# Minibinder variants against an RNase H-like domain protein from Austropuccinia psidii

The target was a reverse transcriptase RNase H-like domain-containing protein, or possibly one domain of it, from the rust fungus Austropuccinia psidii MF-1. The site was a largely helical surface with adjoining strands and loops, and the binder was an 81-residue protein with three helices. All structures and outcomes were computed rather than measured, and real binding may differ.

Target sequence: MKISLKKCNFGQEEVLALGHKLSGLGLAIDQNKVAAVLQKPVPKSIKEMQYLLGFASYYRNQIQNFSHITSSLYRLCSKDVVFEITKERRDAYERIKHELTNAPVLILPNFELPFNLYIDAACSQGLEAALHQRQIVDGEPREGVICYMSRQLKDSEARYGATQTECLYLVWALEKLHYYLEGAFFEVYTDCTALKSLLNMKTTNR

Starting binder: GMLWEYFGAALDLLLELSKENIKDEDVLKRIEDAIQEAKDSVEEVLKIDKSGSSGSSAKRAYYLAKRDNAVDKVVDLIFNL

Modelled complex:
């Protein structure tokens, strides 16, 4: 006798922990935890901005392009920068609120299926990567996001060309994502021609 | 493909791309040595995983840390950190 997962889901099939909601759909930001922060106006001081950025950074793996979105706000907290909420910074703040409210539900990984790793070479302020997977959900194919990753380029790294920087993205992403990628098949998606040539050779060795 | 095949090839490519900016033969040698250290550390992890030894989780963690440190060294040498 086989029990349907939908029938087994009659009870409370959601788990709320550590600012997240885990369900059969995946991992989502707990909107009750963020609601009070999201109602506040733009921070008026370095201390308030640091609190906002720390709060948002806790959810960074669920926010595509986090380092790009937040760069002007982190710069505002620098020692030699006068605290000023420019239009650019107000727009960044509103973008953070939008992303915290509207972040996609992250799917849970299926380690029996291939992964898709996206490296974004267009970001001038940081390193961006997204890990995806295509799964069959209720008989239909669906590609979902497992996590987003980003970090800011150091000044020394920003002096190099786009190809070198994207190669750094790949090394960094493979290192950070080894939990998912070790022992799994995956494909890498990039606009960098040198990386495409390298990666195509590796993917054909399945 | 497999993670570790991509990883080694990506490190080699990063060095190749960086030779336009790095002309000091001693620095290039140190980068090459760090890349090889990272590759050797990965090979040790793979040996541990193939053996299935239950007593090797600390040894596996040691080689993963060694790999990460070698990669940091490569990045620091290339990007002047």
């Amino acid at each position: 006798m086989k029990i349907s997962l939908k029938k087994c889901n009659f009870g409370q099939e959601e788990v709320l922990a550590l600012g997240h909601k885990l369900s059969g759909l995946g991992l989502a930001i707990d909107q009750n935890k963020v609601a009070a922060v999201l109602q506040k106006p733009v921070p008026k001081s370095i201390k308030e901005m640091q609190y906002l950025l720390g709060f948002a950074s806790y959810y960074r793996n669920q926010i595509q392009n986090f380092s790009h979105i937040t760069s002007s706000l982190y710069r505002l907290c620098s020692k030699d920068v006068v605290f000023e909420i420019t239009k650019e910074r107000r727009d960044a703040y509103e973008r953070i609120k939008h992303e915290l409210t509207n972040a996609p539900v992250l799917i849970l990984p299926n380690f029996e299926l291939p992964f898709n790793l996206y490296i974004d070479a267009a970001c001038s302020q940081g390193l961006e990567a997204a890990l995806h997977q295509r799964q069959i959900v209720d008989g239909e194919p669906r590609e979902g996001v497992i996590c987003y990753m980003s970090r800011q380029l150091k000044d020394s790294e920003a002096r190099y060309g786009a190809t070198q920087t994207e190669c750094l993205y790949l090394v960094w992403a493979l290192e950070k994502l080894h939990y998912y990628l070790e022992g799994a098949f995956f494909e890498v998606y990039t606009d960098c021609t040198a990386l495409k040539s390298l990666l195509n050779m590796k993917t054909t060795n399945r | 493909g497999m993670l570790w095949e991509y990883f080694g090839a990506a490190l080699d490519l990063l060095l190749e791309l960086s030779k336009e900016n790095i002309k000091d033969e001693d620095v290039l040698k140190r980068i090459e040595d760090a890349i090889q250290e990272a590759k050797d550390s990965v090979e040790e992890v793979l040996k541990i995983d193939k053996s299935g030894s239950s007593g090797s989780s600390a040894k596996r963690a040691y080689y993963l840390a060694k790999r990460d440190n070698a990669v940091d060294k490569v990045v620091d040498l290339i990007f002047n950190l």

Each step made one or two substitutions in the parent, meaning the best binder up to that point.

Step 1. Phe7→Arg and Ala9→Trp were made together in binder helix 1, where Phe7 lay against target Leu174 and Glu175, and Ala9 against target Leu198. The parent was predicted to remain the better binder and was kept. The variant could not be placed reliably on the target. Burying a charge or crowding the interface with tryptophan may have been responsible, but neither substitution was tried alone.

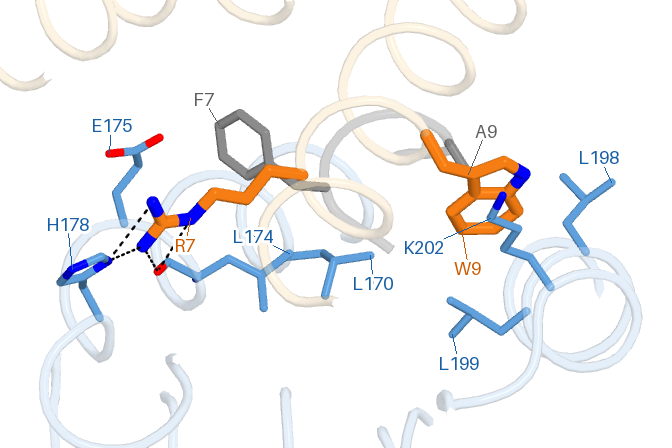
Phe7→Arg and Ala9→Trp near target Leu174, Glu175 and Leu198, with old side chains in gray, new ones in orange and target residues in blue. In every panel, a dashed line is a polar contact in that particular model; a bond that most other predictions lack is treated as absent in the text.

Step 2. Leu3→Gly changed a helix 1 residue that sat among target Leu174, His178, Leu181, Glu182 and Phe186. In the prediction, this binder underperformed the parent by a wide margin, and it was dropped. No dependable binding arrangement emerged. Glycine has no side chain, so it probably left this largely hydrophobic pocket empty, and it may also have loosened the helix.

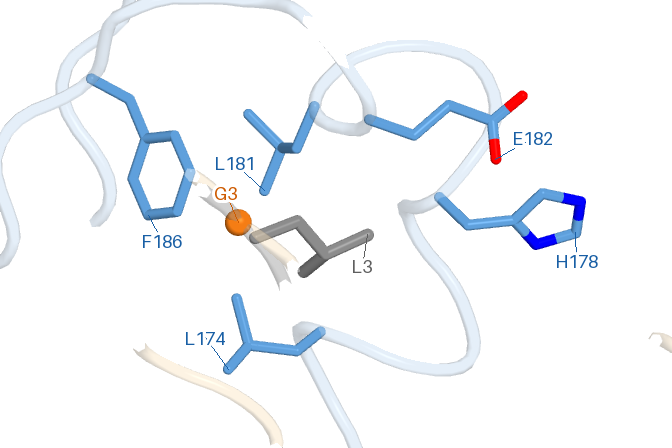
Leu3→Gly among target Leu174, His178, Leu181, Glu182 and Phe186.

Step 3. Val27→Glu altered a helix 2 position that had no consistent contact with the target. The variant was modelled as associating more readily than the parent, which it replaced. Glu27 made no stable contact either, although binder Tyr6 now reached target Leu174. The local contacts did not explain the result. Later models paired Glu27 with target Arg159, so charge attraction may have contributed.

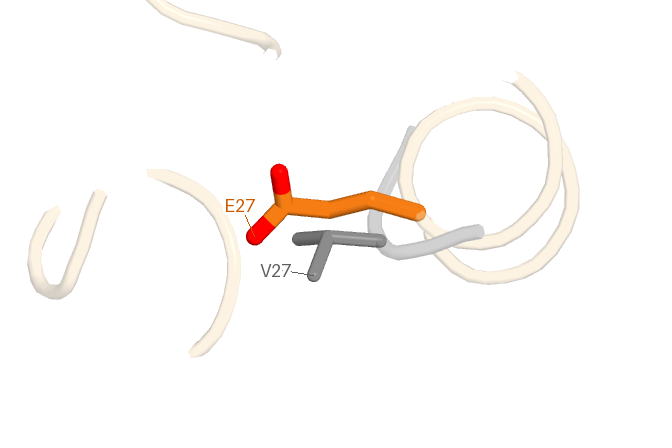
Val27→Glu, with no target residue near enough to be drawn.

Step 4. Leu3→Phe put an aromatic ring in helix 1, where the parent's leucine touched target Leu174, Leu181, Glu182 and Phe186. The variant was predicted to perform better against the target and became the parent. Phe3 kept those neighbours and added target His178, while binder Gly1 lost its backbone hydrogen bond to target Phe186. Together with the glycine result, this suggested that the pocket rewarded fuller hydrophobic filling.

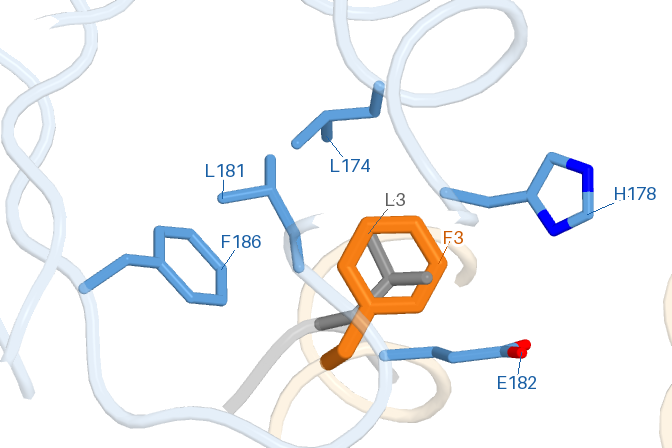
Leu3→Phe surrounded by target Leu174, His178, Leu181, Glu182 and Phe186.

Step 5. Phe79→Leu was made at the end of helix 3, where the ring rested on target Glu157, Tyr160, Gln164 and Leu168. The computed verdict was a gain, and the substitution was carried forward. Leu79 still touched target Leu168 but traded the other partners for Leu127 and Leu153. The smaller, branched side chain probably fitted this leucine cluster better than the ring had fitted its more polar surroundings.

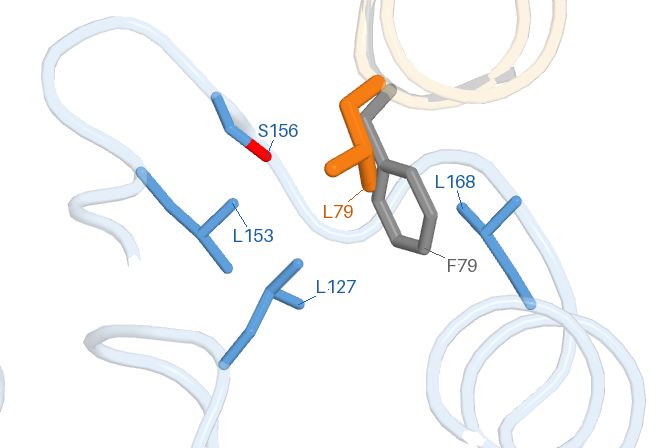
Phe79→Leu near target Leu127, Leu153 and Leu168, with the old binder overlaid on the new pose.

Step 6. Leu64→Glu replaced a helix 3 residue that only grazed target His178. The binder was expected to bind less tightly, so Leu64 stayed. Glu64 touched the histidine just as lightly, and binder Met2, Ala10 and Ile22 each lost packing elsewhere. The local contact offered little explanation, though another negative charge may have been unwelcome near target Glu175 and Glu182.

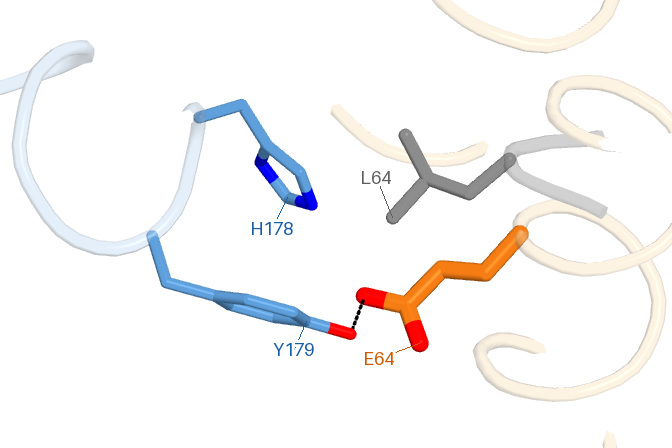
Leu64→Glu beside target His178 and Tyr179.

Step 7. Leu13→Ile in helix 1 was combined with Asp72→Gln in helix 3. Leu13 had contacted target Cys167, Leu198, Leu199 and Lys202, while Asp72 formed a salt bridge with target Lys176 close to the like-charged Glu175. The parent was predicted to be matched as a binder and was retained. Ile13 kept the same partners, and Gln72 only brushed target Arg151 and Lys176. Removing the charge gave up both an attraction and a repulsion, which may have cancelled out.

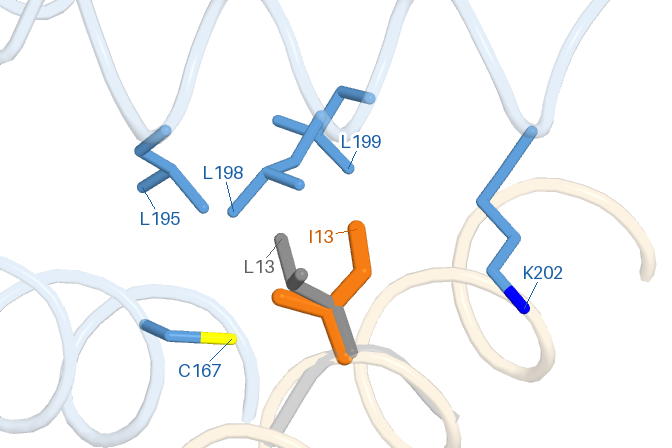
Leu13→Ile near target Cys167, Leu198, Leu199 and Lys202.

Step 8. Asp76→Phe exchanged a helix 3 residue that formed a salt bridge with target Arg151. The resulting binder underperformed the parent in the prediction and was set aside. Phe76 found no lasting partner on the target. The likely cost was the loss of an ion pair without any packing from the ring to replace it.

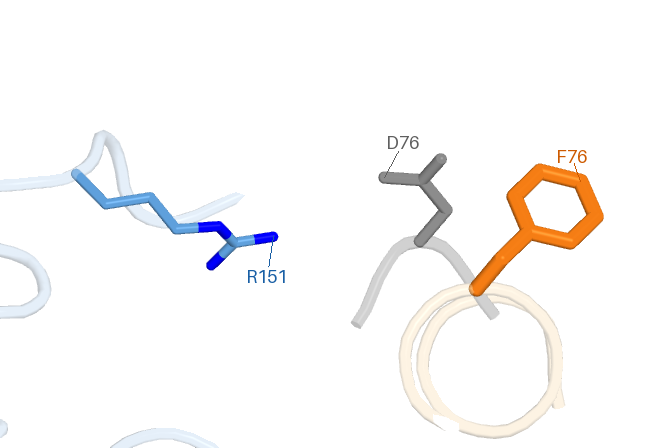
Asp76→Phe beside target Arg151.

Step 9. Leu13→Glu and Leu17→Phe changed successive turns of helix 1. Leu13 had lain against target Cys167, Leu198, Leu199 and Lys202, and Leu17 against target Thr163, Gln164 and Cys167. The variant was modelled as associating less readily than the parent and was not kept. Glu13 retained only Cys167, and Phe17 only Gln164. A carboxylate among leucines or an oversized ring could each have disturbed the packing, and their effects could not be separated.

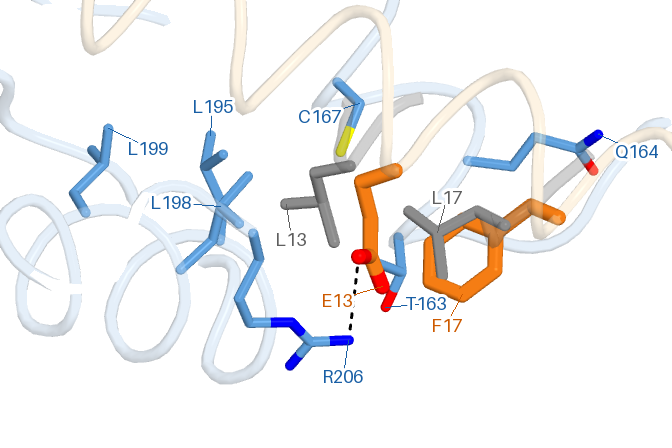
Leu13→Glu and Leu17→Phe near target Thr163, Gln164, Cys167, Leu198 and Leu199.

Step 10. Asp68→His was made in helix 3, where the aspartate pressed against target Glu175 despite their shared charge. Predicted performance was on par with the parent, which stayed in place. His68 hydrogen-bonded to Glu175, and binder Arg67 gained a salt bridge to the same glutamate. These contacts looked more favorable, so they did not explain the unchanged outcome.

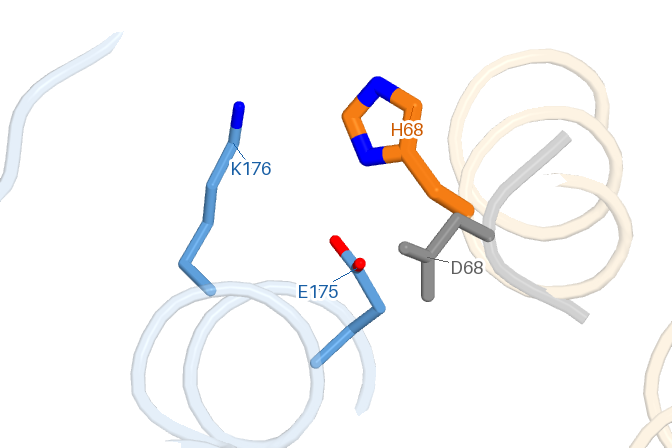
Asp68→His beside target Glu175 and Lys176.

Step 11. Ile78→Leu moved the branch point of a helix 3 side chain that touched target Tyr160 and Leu168. The computed verdict was neutral, and Ile78 remained. Leu78 reached both of the same residues, suggesting that either hydrophobic shape served here.

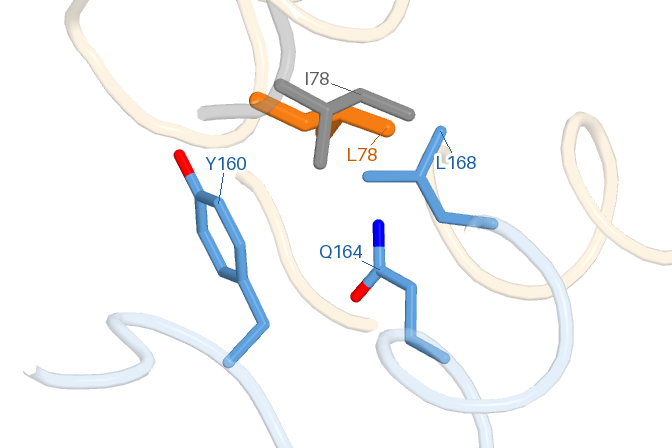
Ile78→Leu near target Tyr160, Gln164 and Leu168.

Step 12. Leu81→Arg changed the binder's C-terminal residue, which made glancing contact with target Arg151 and Ser156. The binder was expected to bind about as tightly as before, and the substitution was not adopted. Arg81 lay against target Arg159, and binder Asn80 gained a hydrogen bond to the backbone of target Lys154. Repulsion between the arginines may have offset the added contacts.

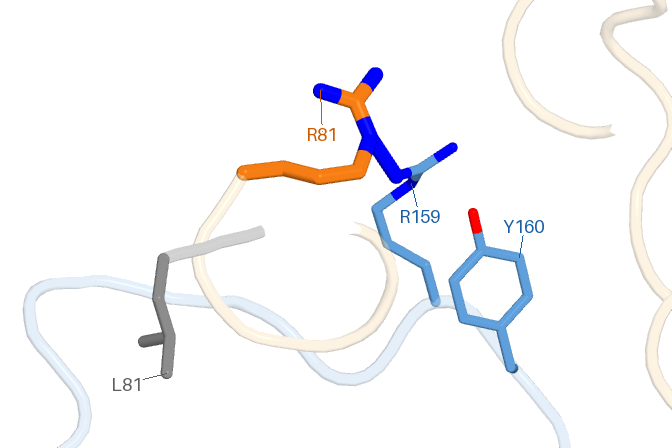
Leu81→Arg near target Arg159 and Tyr160, with the old binder overlaid on the new pose.

Step 13. Leu17→Ser placed a small polar residue in helix 1, where leucine had met target Thr163, Gln164 and Cys167. The parent was predicted to be by far the better binder and was kept. Ser17 touched only Gln164, and the binder shifted on the target. The leucine's hydrophobic bulk probably helped hold this part of the helix in position.

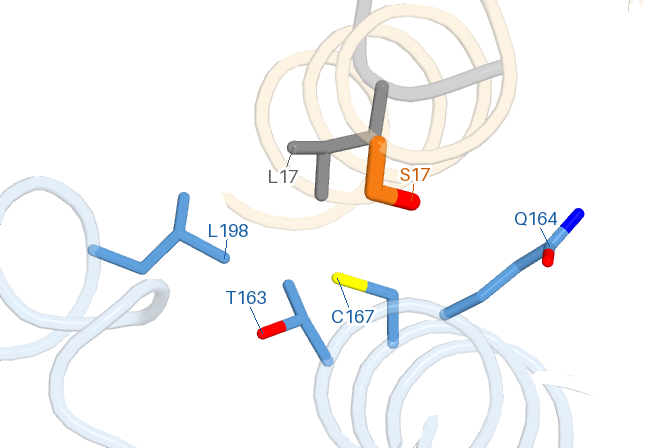
Leu17→Ser near target Thr163, Gln164, Cys167 and Leu198.

Step 14. Glu16→Phe in helix 1 was paired with Leu81→Gln at the C terminus. Glu16 had formed a salt bridge with target Lys202, and Leu81 had skimmed target Arg151 and Ser156. This binder was predicted to outbind the parent, and both substitutions were carried forward. Phe16 had no persistent target contact, whereas Gln81 settled against target Leu153 and Lys154 and hydrogen-bonded to the Lys154 backbone. A neutral amide plausibly suited this loop, but neither substitution could be credited alone.

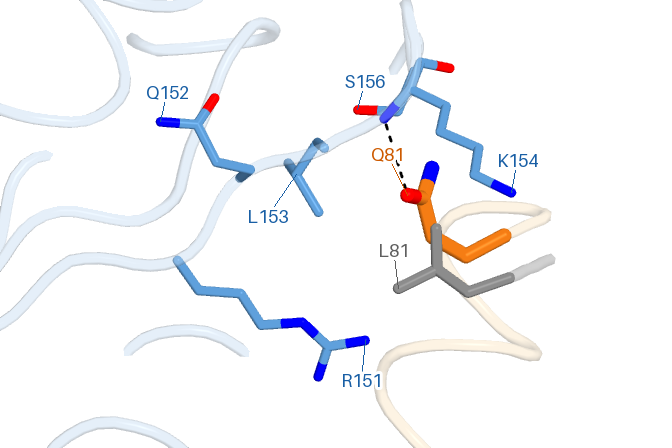
Leu81→Gln near target Arg151, Leu153, Lys154 and Ser156.

Step 15. Leu13→Val shortened a helix 1 side chain that, in the new parent, touched target Cys167 and Leu198. The variant was modelled as associating about as readily as the parent, so Leu13 stayed. Val13 kept both partners and also contacted target Leu199 and Lys202, while binder Phe16 and Leu17 reached Leu198. These neighbours may have made up for the smaller side chain.

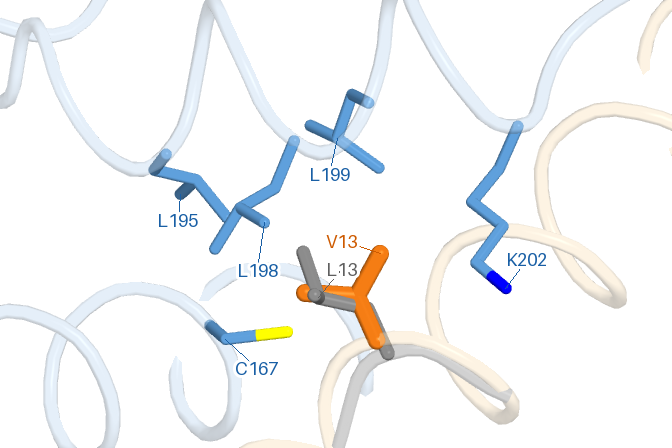
Leu13→Val near target Cys167, Leu198, Leu199 and Lys202.

The best design overall came from step 14 and carried Leu3→Phe, Glu16→Phe, Val27→Glu, Phe79→Leu and Leu81→Gln. It was predicted to be a far better binder than the starting design, and its interface was modelled with confidence.

Final binder: GMFWEYFGAALDLLLFLSKENIKDEDELKRIEDAIQEAKDSVEEVLKIDKSGSSGSSAKRAYYLAKRDNAVDKVVDLILNQ

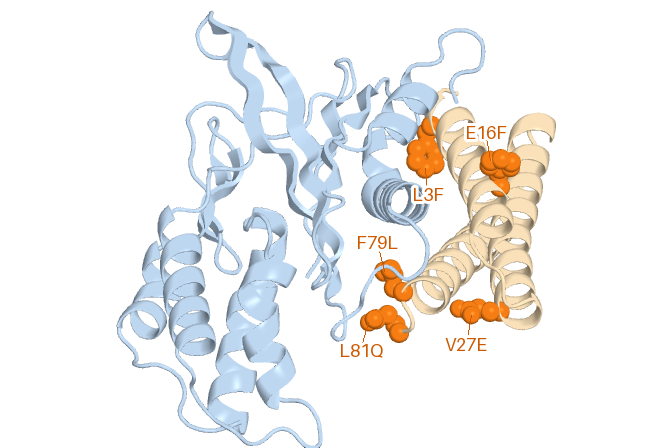
The final complex, with the target in pale blue, the binder in pale orange and side chains that differ from the start as orange spheres.

The predictions favored a hydrophobic face on binder helix 1. Phe3 filled the pocket around target Leu174, Leu181 and Phe186, with binder Tyr6 and Phe7 packed alongside and Leu17 against target Thr163 and Gln164. Position 13 accepted leucine, valine or, in a paired substitution, isoleucine. On helix 3, the models preferred leucine at 79 for target Leu153 and Leu168, accepted isoleucine or leucine at 78, and favored aspartate at 76 opposite target Arg151. In the best design, Glu27 also paired with target Arg159, and Gln81, introduced together with Phe16, bonded to the backbone of target Lys154.

The predictions weighed most heavily against glycine at binder position 3 and serine at 17. They also disfavored glutamate at 64, phenylalanine at 76, and both pairs that put a charge and a bulky ring into the helix 1 face. Removing the binder's negative charges near target Glu175 brought no predicted benefit.